# Minibinder mutations against a Nonomuraea aminotransferase/lyase

The target is the branched-subunit amino acid aminotransferase/4-amino-4-deoxychorismate lyase from Nonomuraea.

Target sequence: MITVIDGRIAGPDATLPMLARNGHFTAMQVRGRRARGLELHLARLQAANRELYDAELDTGSVLDSIRTALGDDIDDASVRVHVLEADRLHLFVTVRPPQEAASSPRTVTSVVHQRFLPHIKHTGGFAQGYYGARAQARGFDEALFTTAEGLVSEGTITNVGCFDGAAVIWPDAPMLHGITMQVMERRLRAAGIPQERRPVAIGDLPSFESVFLTSSHGVVMVGGLEDAPLPLDGAFAARLLGLYADEPWETI

Starting binder: GLTDEEYLEYYRELHDNIGNFYFQYKFYMAKEGLGDIADDFDDFLDDFQDYIDDGDVDKASDLLDEFKDYMNENSEYLLDIPDKFQDDK

Predicted starting complex, target first:
């Protein structure tokens, strides 16, 4: 893992994330020094920076920091960009080996939970980590969060989408508007596939023709909710993966 | 420089921030085989608090420097949080 702090390769002061009060971040897969949804990542970082700190983020410095972390030799990577509040705002970038999307359908459970400030990708992720770890200890890949009324919002680390046979349904509940979700919204619209935002009860998931998750790794189908199999339309799954694969890569 | 009281107030803030980091990942650290690092955080936070409560700026300062070196030596593990436990939206 390579770490860049305030535009410089990190030295003996790489403790900054452990000492910071709070922060916000984004995560992306880089291939050939390019990323899908780069403009969306920068816009989301800026919006969060303005809301949390009443401060402008220099997006040129973000790009320069990513380039510095990649150096001359790394074209493919997992990149995270953090803005961390300590004595002042700091830019903290990490580069890790690239990761591929899971190819097998996911099995999920559910838990009643609402993230604090759900529209911000902030560093206060203890509950997400806790519920994710508990789901895995019970033999599931992830948990879906629901409201107290049982309405699906998002996964512990992913967004959720459903296909009813005619349209893609995005749950209408508080969530982070993920970058891959935004990419897929654009790709689906360009392909003429209808989309809706409406409440989705956890118990209605078996009534959809497919359920899927989106993240920085891409799109993956959901094959089960606890001990119940979920419908999976293979043609629709192939269509979604193709739409994501067609998203242009933006140069860093 | 800073007065002793100014140093103690700064160390209380650092104790809170390090404690918040540790609280968030304590469960994760132990479950991923990082139990020794978690025990070292426990020991540091207890000793740091004791020196702060005693008003012992010199011992608090020395302990903090030692623990920063410890954190930097282990930074690869402390900063390498599996994607499955972090928001990936």
């Amino acid at each position: 893992m390579i770490t860049v702090i305030d535009g410089r390769i990190a030295g003996p002061d790489a403790t900054l994330p452990m000492l910071a009060r709070n922060g916000h971040f984004t995560a992306m897969q880089v291939r050939g020094r390019r990323a899908r949804g780069l403009e969306l990542h920068l816009a989301r970082l800026q919006a969060a920076n303005r809301e949390l700190y009443d401060a402008e983020l220099d997006t040129g410095s973000v790009l320069d920091s990513i380039r510095t972390a990649l150096g001359d030799d790394i074209d493919d990577a997992s990149v995270r960009v953090h803005v961390l509040e300590a004595d002042r705002l700091h830019l903290f970038v990490t580069v890790r080996p690239p990761q591929e999307a899971a190819s097998s359908p996911r099995t999920v459970t559910s838990v009643v939970h609402q993230r604090f400030l759900p529209h911000i990708k902030h560093t206060g992720g203890f509950a997400q980590g806790y519920y994710g770890a508990r789901a895995q200890a019970r033999g599931f890949d992830e948990a879906l969060f629901t409201t107290a009324e049982g309405l699906v919002s998002e996964g512990t680390i992913t967004n959720v989408g459903c296909f009813d046979g005619a349209a893609v349904i995005w749950p209408d509940a508080p969530m982070l508007h993920g970058i891959t979700m935004q990419v897929m919204e654009r790709r689906l619209r360009a392909a003429g596939i209808p989309q809706e935002r409406r409440p989705v009860a956890i118990g209605d998931l078996p009534s959809f023709e497919s359920v899927f998750l989106t993240s920085s790794h891409g799109v993956v189908m959901v094959g089960g909710l606890e001990d119940a199999p979920l419908p999976l339309d293979g043609a629709f799954a192939a269509r979604l993966l193709g739409l994501y694969a067609d998203e242009p890569w933006e140069t860093i | 420089g800073l007065t002793d009281e100014e140093y103690l107030e700064y160390y209380r803030e650092l104790h809170d921030n390090i404690g918040n980091f540790y609280f968030q990942y304590k469960f994760y650290m132990a479950k991923e085989g990082l139990g020794d690092i978690a025990d070292d955080f426990d020991d540091f936070l207890d000793d740091f608090q004791d020196y702060i409560d005693d008003g012992d700026v010199d011992k608090a300062s020395d302990l903090l420097d030692e623990f920063k070196d410890y954190m930097n030596e282990n930074s690869e593990y402390l900063l390498d949080i599996p994607d499955k436990f972090q928001d990936d939206k």

All structures and effects on binding described here come from computation, not experiment.

## F23Y, Q24Y, F85R

This candidate is expected to be a much weaker binder than the starting design, which remains the reference. In that design, the binder's F23 and Q24 (helix 1) rest against target F126, Q24 hydrogen-bonds to the backbone of target T123, and F85 (helix 3) touches target A133. Tyrosine may be too bulky at position 24, but the candidate has no reliable pose to check.

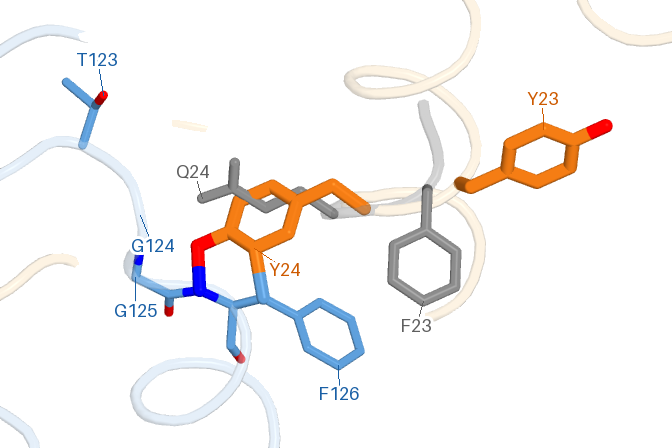
Q24Y and F23Y near target T123 and F126, with old side chains in gray, new ones in orange and target residues in blue. Dashes in these pictures mark polar contacts in a single prediction; the discussion ignores those that don't recur across predictions.

## N17Y, I18M, F23V, L79Y

A weaker binder is expected from these mutations. The reference's N17 hydrogen-bonds to the backbone of target L19, and its L79 lies against target M1 and P17. Large rings could disturb either site, though the candidate's placement is too uncertain to tell.

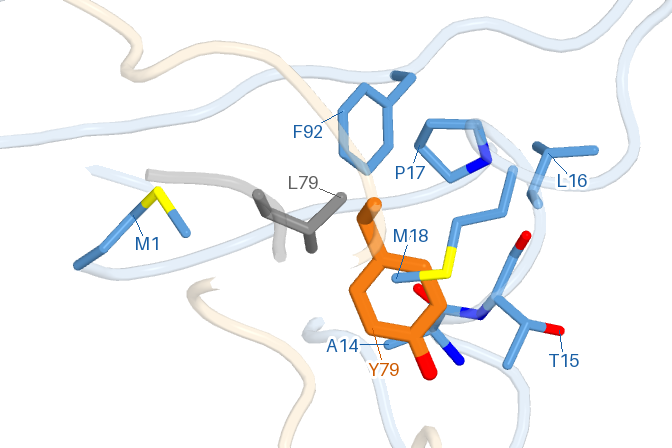
L79Y, overlaid on the earlier design's pose, near target M1, P17, M18 and F92.

## E13K, L78F, D80E, K89R

The expected result is a much weaker binder. E13K puts a positive charge where the binder had a salt bridge to target R21. K89R enlarges a terminal residue already close to the positive target R115. Repulsion is plausible, but no dependable pose emerges.

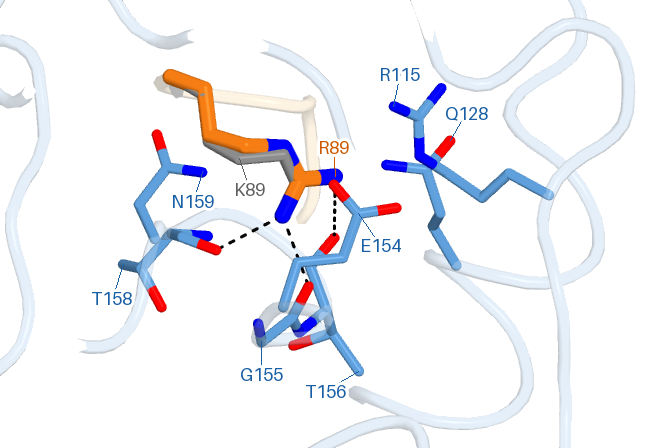
K89R among target R115, E154, T158 and N159.

## E13Q, L78D, K84L, F85A

These mutations are also expected to make a much weaker binder, and its position is unresolved. E13Q removes the charge paired with target R21, L78D replaces a hydrophobic contact with target M18 by an acid, and F85A deletes the ring beside target A133. Any of these could contribute.

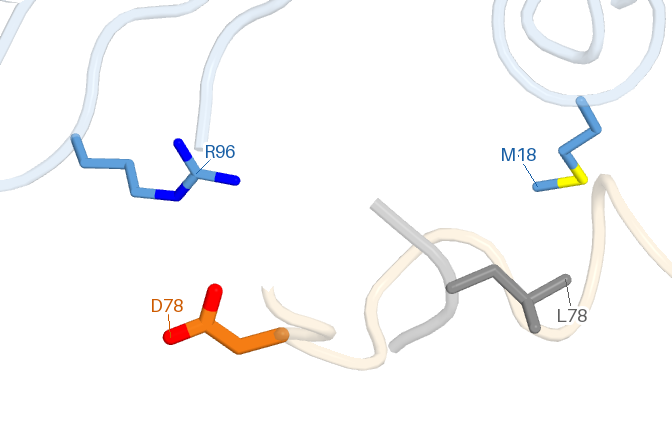
L78D, overlaid on the earlier design's pose, with target M18 and R96.

## N17L, K68Q, D87F, K89L

This set is expected to give a much weaker binder. In the reference's C-terminal tail, D87 forms salt bridges with target R115 and K121, and K89 with target E154. Hydrophobic side chains cannot make these pairs, a possible reason why no convincing pose is found.

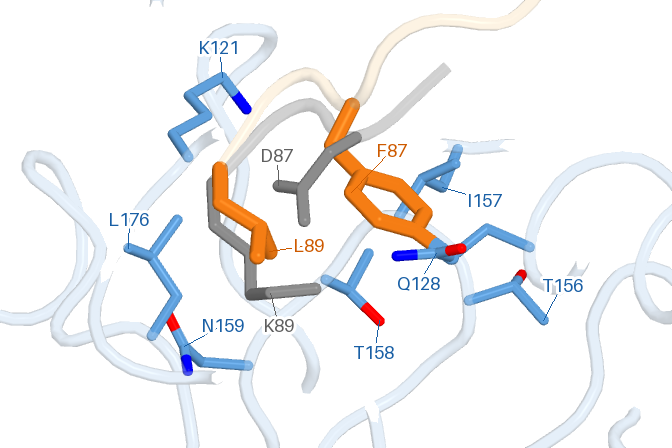
K89L and D87F near target K121, I157, N159 and L176.

## D80E, K84Y, D88M, K89F

Here the expectation is a much weaker binder, again without a trustworthy pose. The reference's D88 hydrogen-bonds to target S215 and S216, next to the salt bridge made by K89. Methionine and phenylalanine probably suit this polar site poorly.

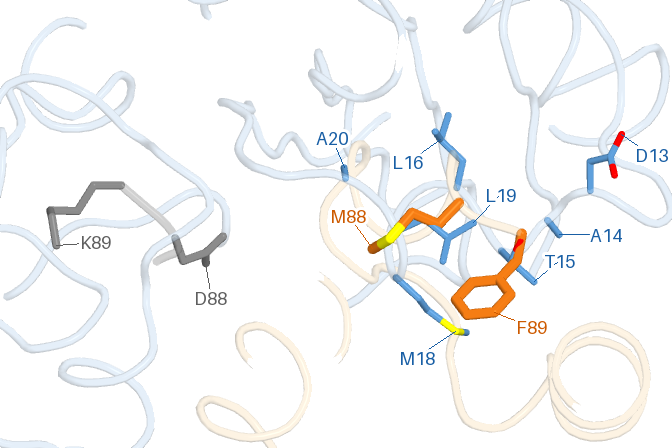
K89F and D88M, overlaid on the earlier design's pose, with target D13 through L16 and M18 through A20.

## F27Y, S75A, F85Y

The candidate is expected to be a stronger binder and becomes the reference. On helix 1, Y27 keeps the contact with target A133 and adds target Y130. On helix 3, A75 meets target A14, where serine had no lasting contact, while Y85 only grazes the target. The binder's unchanged Y28 also gains a hydrogen bond to the backbone of target F126. The added packing may explain the gain, but no mutation is tested alone.

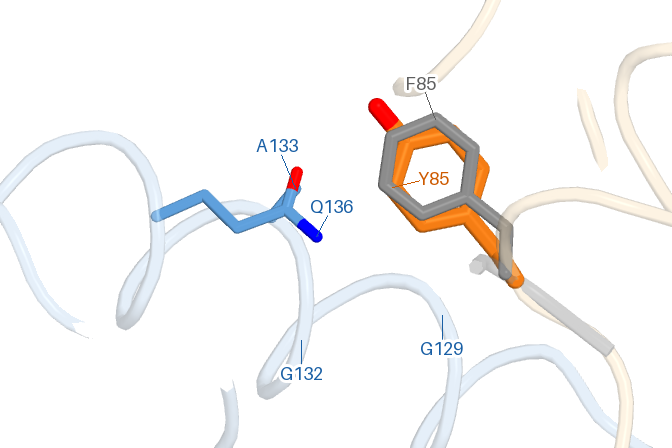
F85Y beside target G129, A133 and Q136.

## Y7L, Y28F, P82M, K89Q

A much stronger binder is expected, and this candidate takes over as the reference. Q89 trades the salt bridge with target E154 for a hydrogen bond, plausibly relieving repulsion from target R115. M82 reaches target P17, which proline did not, and may suit helix 3 better. F28 gives up tyrosine's hydrogen bonds but lies against target F126, G129 and Y130. Position 7 stays off the interface. The contributions cannot be separated.

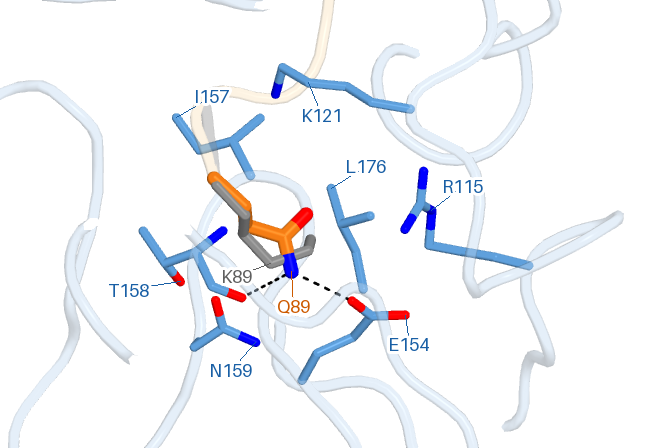
K89Q among target R115, E154, T158 and N159.

## L14F, N72F, E76V, L79Y

This combination is expected to be a much weaker binder. F72 loses asparagine's hydrogen bond to the backbone of target A14 and touches target G11 and P12 instead. Y79 keeps leucine's partners and adds target T3 and A14, while F14 gains firmer contact with target L19. Helix 1 loses contacts with target A20, F126 and A133, so the larger rings may be shifting the binder.

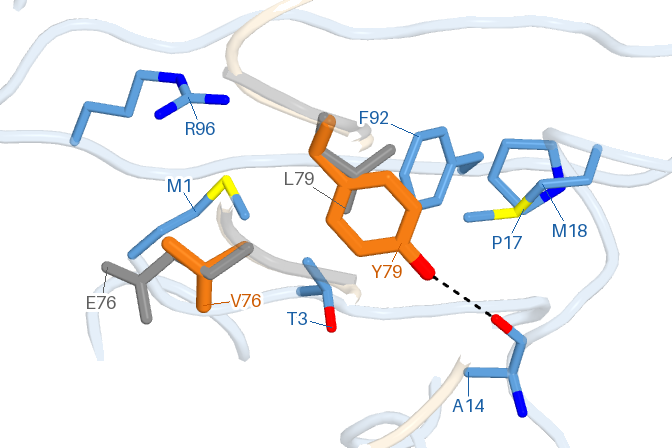
L79Y and E76V near target M1, P17, M18 and F92.

## G35S, M71L, Y77K

The candidate is expected to be about as strong a binder as the reference, which stays in place. Binder positions 35 (helix 2) and 77 (helix 3) have no persistent target contact before or after. L71 keeps methionine's contact with target T15 and loses the one with target M18, apparently at little cost.

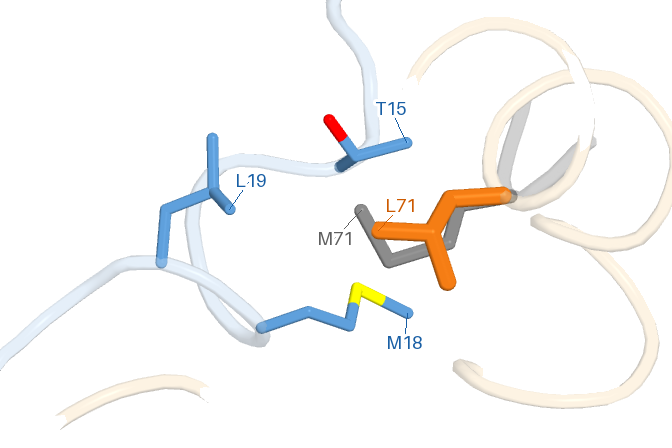
M71L beside target T15, M18 and L19.

## N17D, K31A, L79S

Together these are expected to produce a much weaker binder. D17 gains a salt bridge to target R21 but loses the backbone hydrogen bond and packing at target L19. A31 no longer reaches target A133. S79 hydrogen-bonds to target R96 but leaves target P17, M18 and F92, suggesting that new polar bonds do not repay the lost hydrophobic packing.

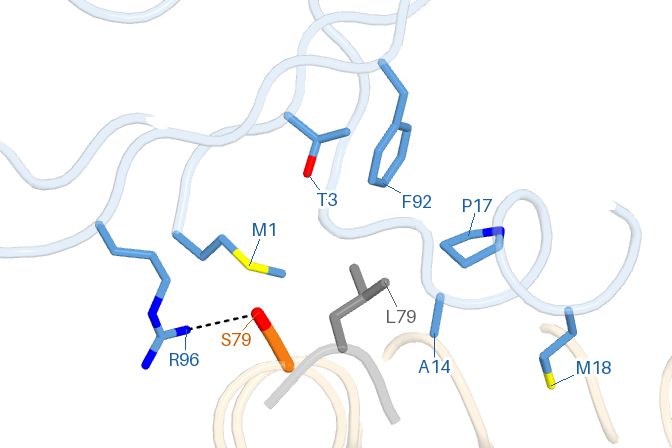
L79S near target M1, P17, M18, F92 and R96.

## D62K, E66D, M71L, N72K

With these helix 3 mutations the design is expected to be a stronger binder, and it becomes the reference. K72 exchanges the hydrogen bond to target A14 for a salt bridge with target D13 and contact with target P12. L71 touches both target T15 and M18, as methionine did, while positions 62 and 66 remain off the interface. Since M71L appeared earlier in a neutral candidate, N72K is the likeliest contributor, though it is not isolated.

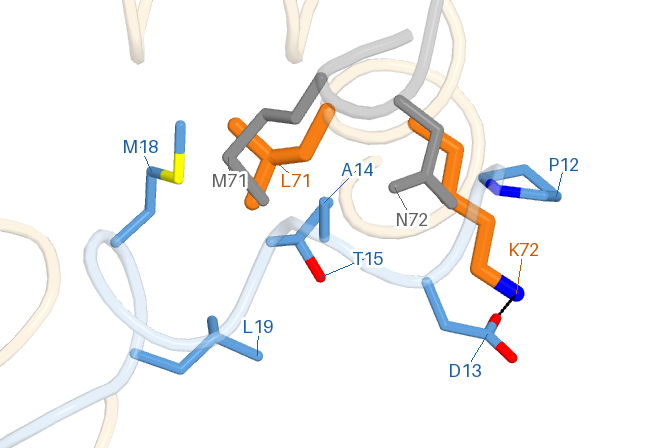
N72K and M71L near target P12, D13, T15 and M18.

## N17Q, Q24L, Y27F, Q86F

A much weaker binder is the expected outcome. Q17 and L24 lose the hydrogen bonds to the backbone of target L19 and T123. In the tail, F86 loses those to target R80 and H82, touching target G125 instead. F27 shifts from target F126 toward A133. The missing hydrogen bonds are a likely cause.

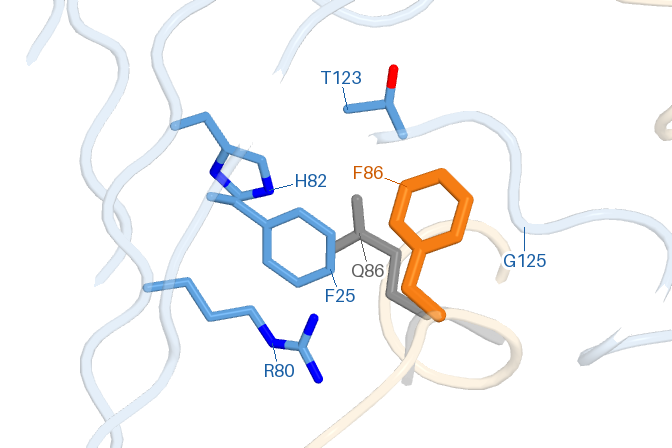
Q86F near target F25, R80, H82 and G125.

## F21Y, L71P, L79M, D87E

This candidate is expected to be a much weaker binder and cannot be placed with confidence. The reference's F21, L71 and L79 all contact target M18, and proline may distort helix 3 at that patch. D87E keeps the charge that pairs with target R115 and K121 but lengthens its reach.

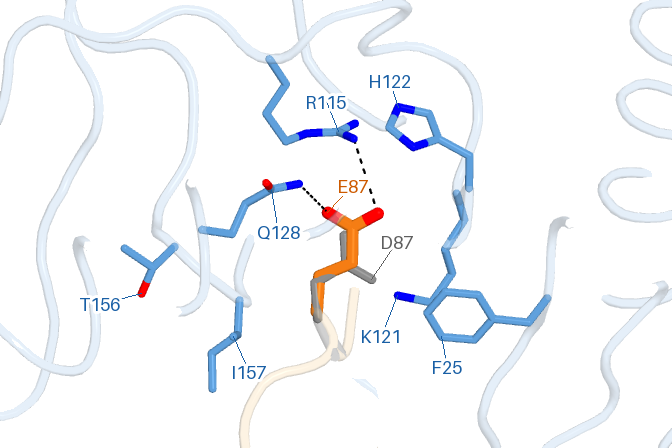
D87E near target R115, K121 and I157.

## Y25V, L71I, L79V

These mutations are expected to yield a much weaker binder. The shorter V79 keeps target M1 and F92 but loses P17, M18 and the hydrogen bond to R96. I71 retains leucine's contacts, and V25 loses a marginal one with target T123. The binder's D83 also loses its salt bridge to target R80. Poorer filling at position 79 and β-branched residues in the helices may both matter.

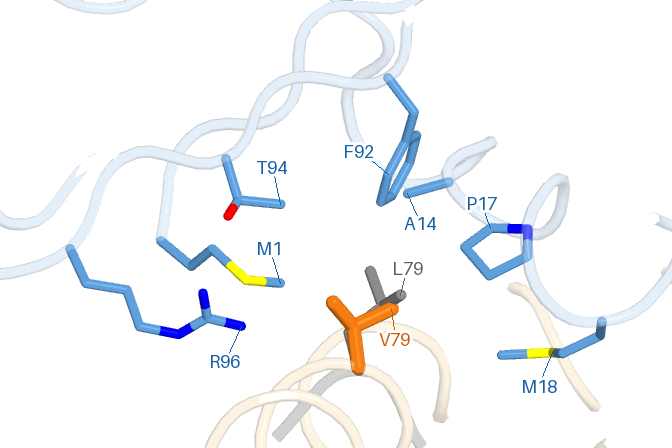
L79V near target M1, P17, M18 and F92.

## The resulting design

The best design carries Y7L, F27Y, Y28F, D62K, E66D, M71L, N72K, S75A, P82M, F85Y and K89Q. It is expected to be a much stronger binder than the start, and its modelled interface is confident.

Final binder: GLTDEELLEYYRELHDNIGNFYFQYKYFMAKEGLGDIADDFDDFLDDFQDYIDDGDVDKASKLLDDFKDYLKENAEYLLDIMDKYQDDQ

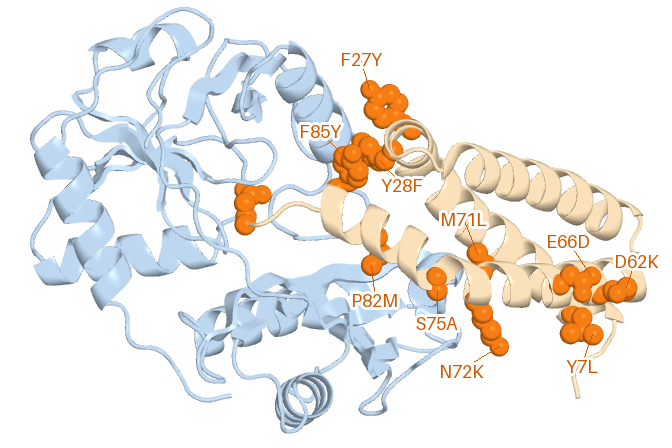
The final complex, with the target in pale blue, the binder in pale orange and side chains that differ from the start as orange spheres.

## What the target wants

Because mutations came in groups, these preferences are inferences. The predictions favor hydrophobic binder residues around target P17 and M18: F21, L71, L78, L79 and M82. Every candidate replacing L79 is expected to be a weaker binder. They also favor aromatic Y27 and F28 against target F126 and Y130, with N17 and Q24 hydrogen-bonding to the target backbone.

Favored charge pairs are binder E13 with target R21, K72 with target D13, and D80 and D83 with target R96. The tail does best with polar residues: Q86 toward target R80 and H82, D87 toward target R115 and K121, D88 toward target R80 and S216, and a neutral Q89 between target R115 and E154.

The predictions argue against hydrophobic replacements in the tail, a positive charge at binder position 13 or 89, proline at 71, and either shrinking or enlarging L79.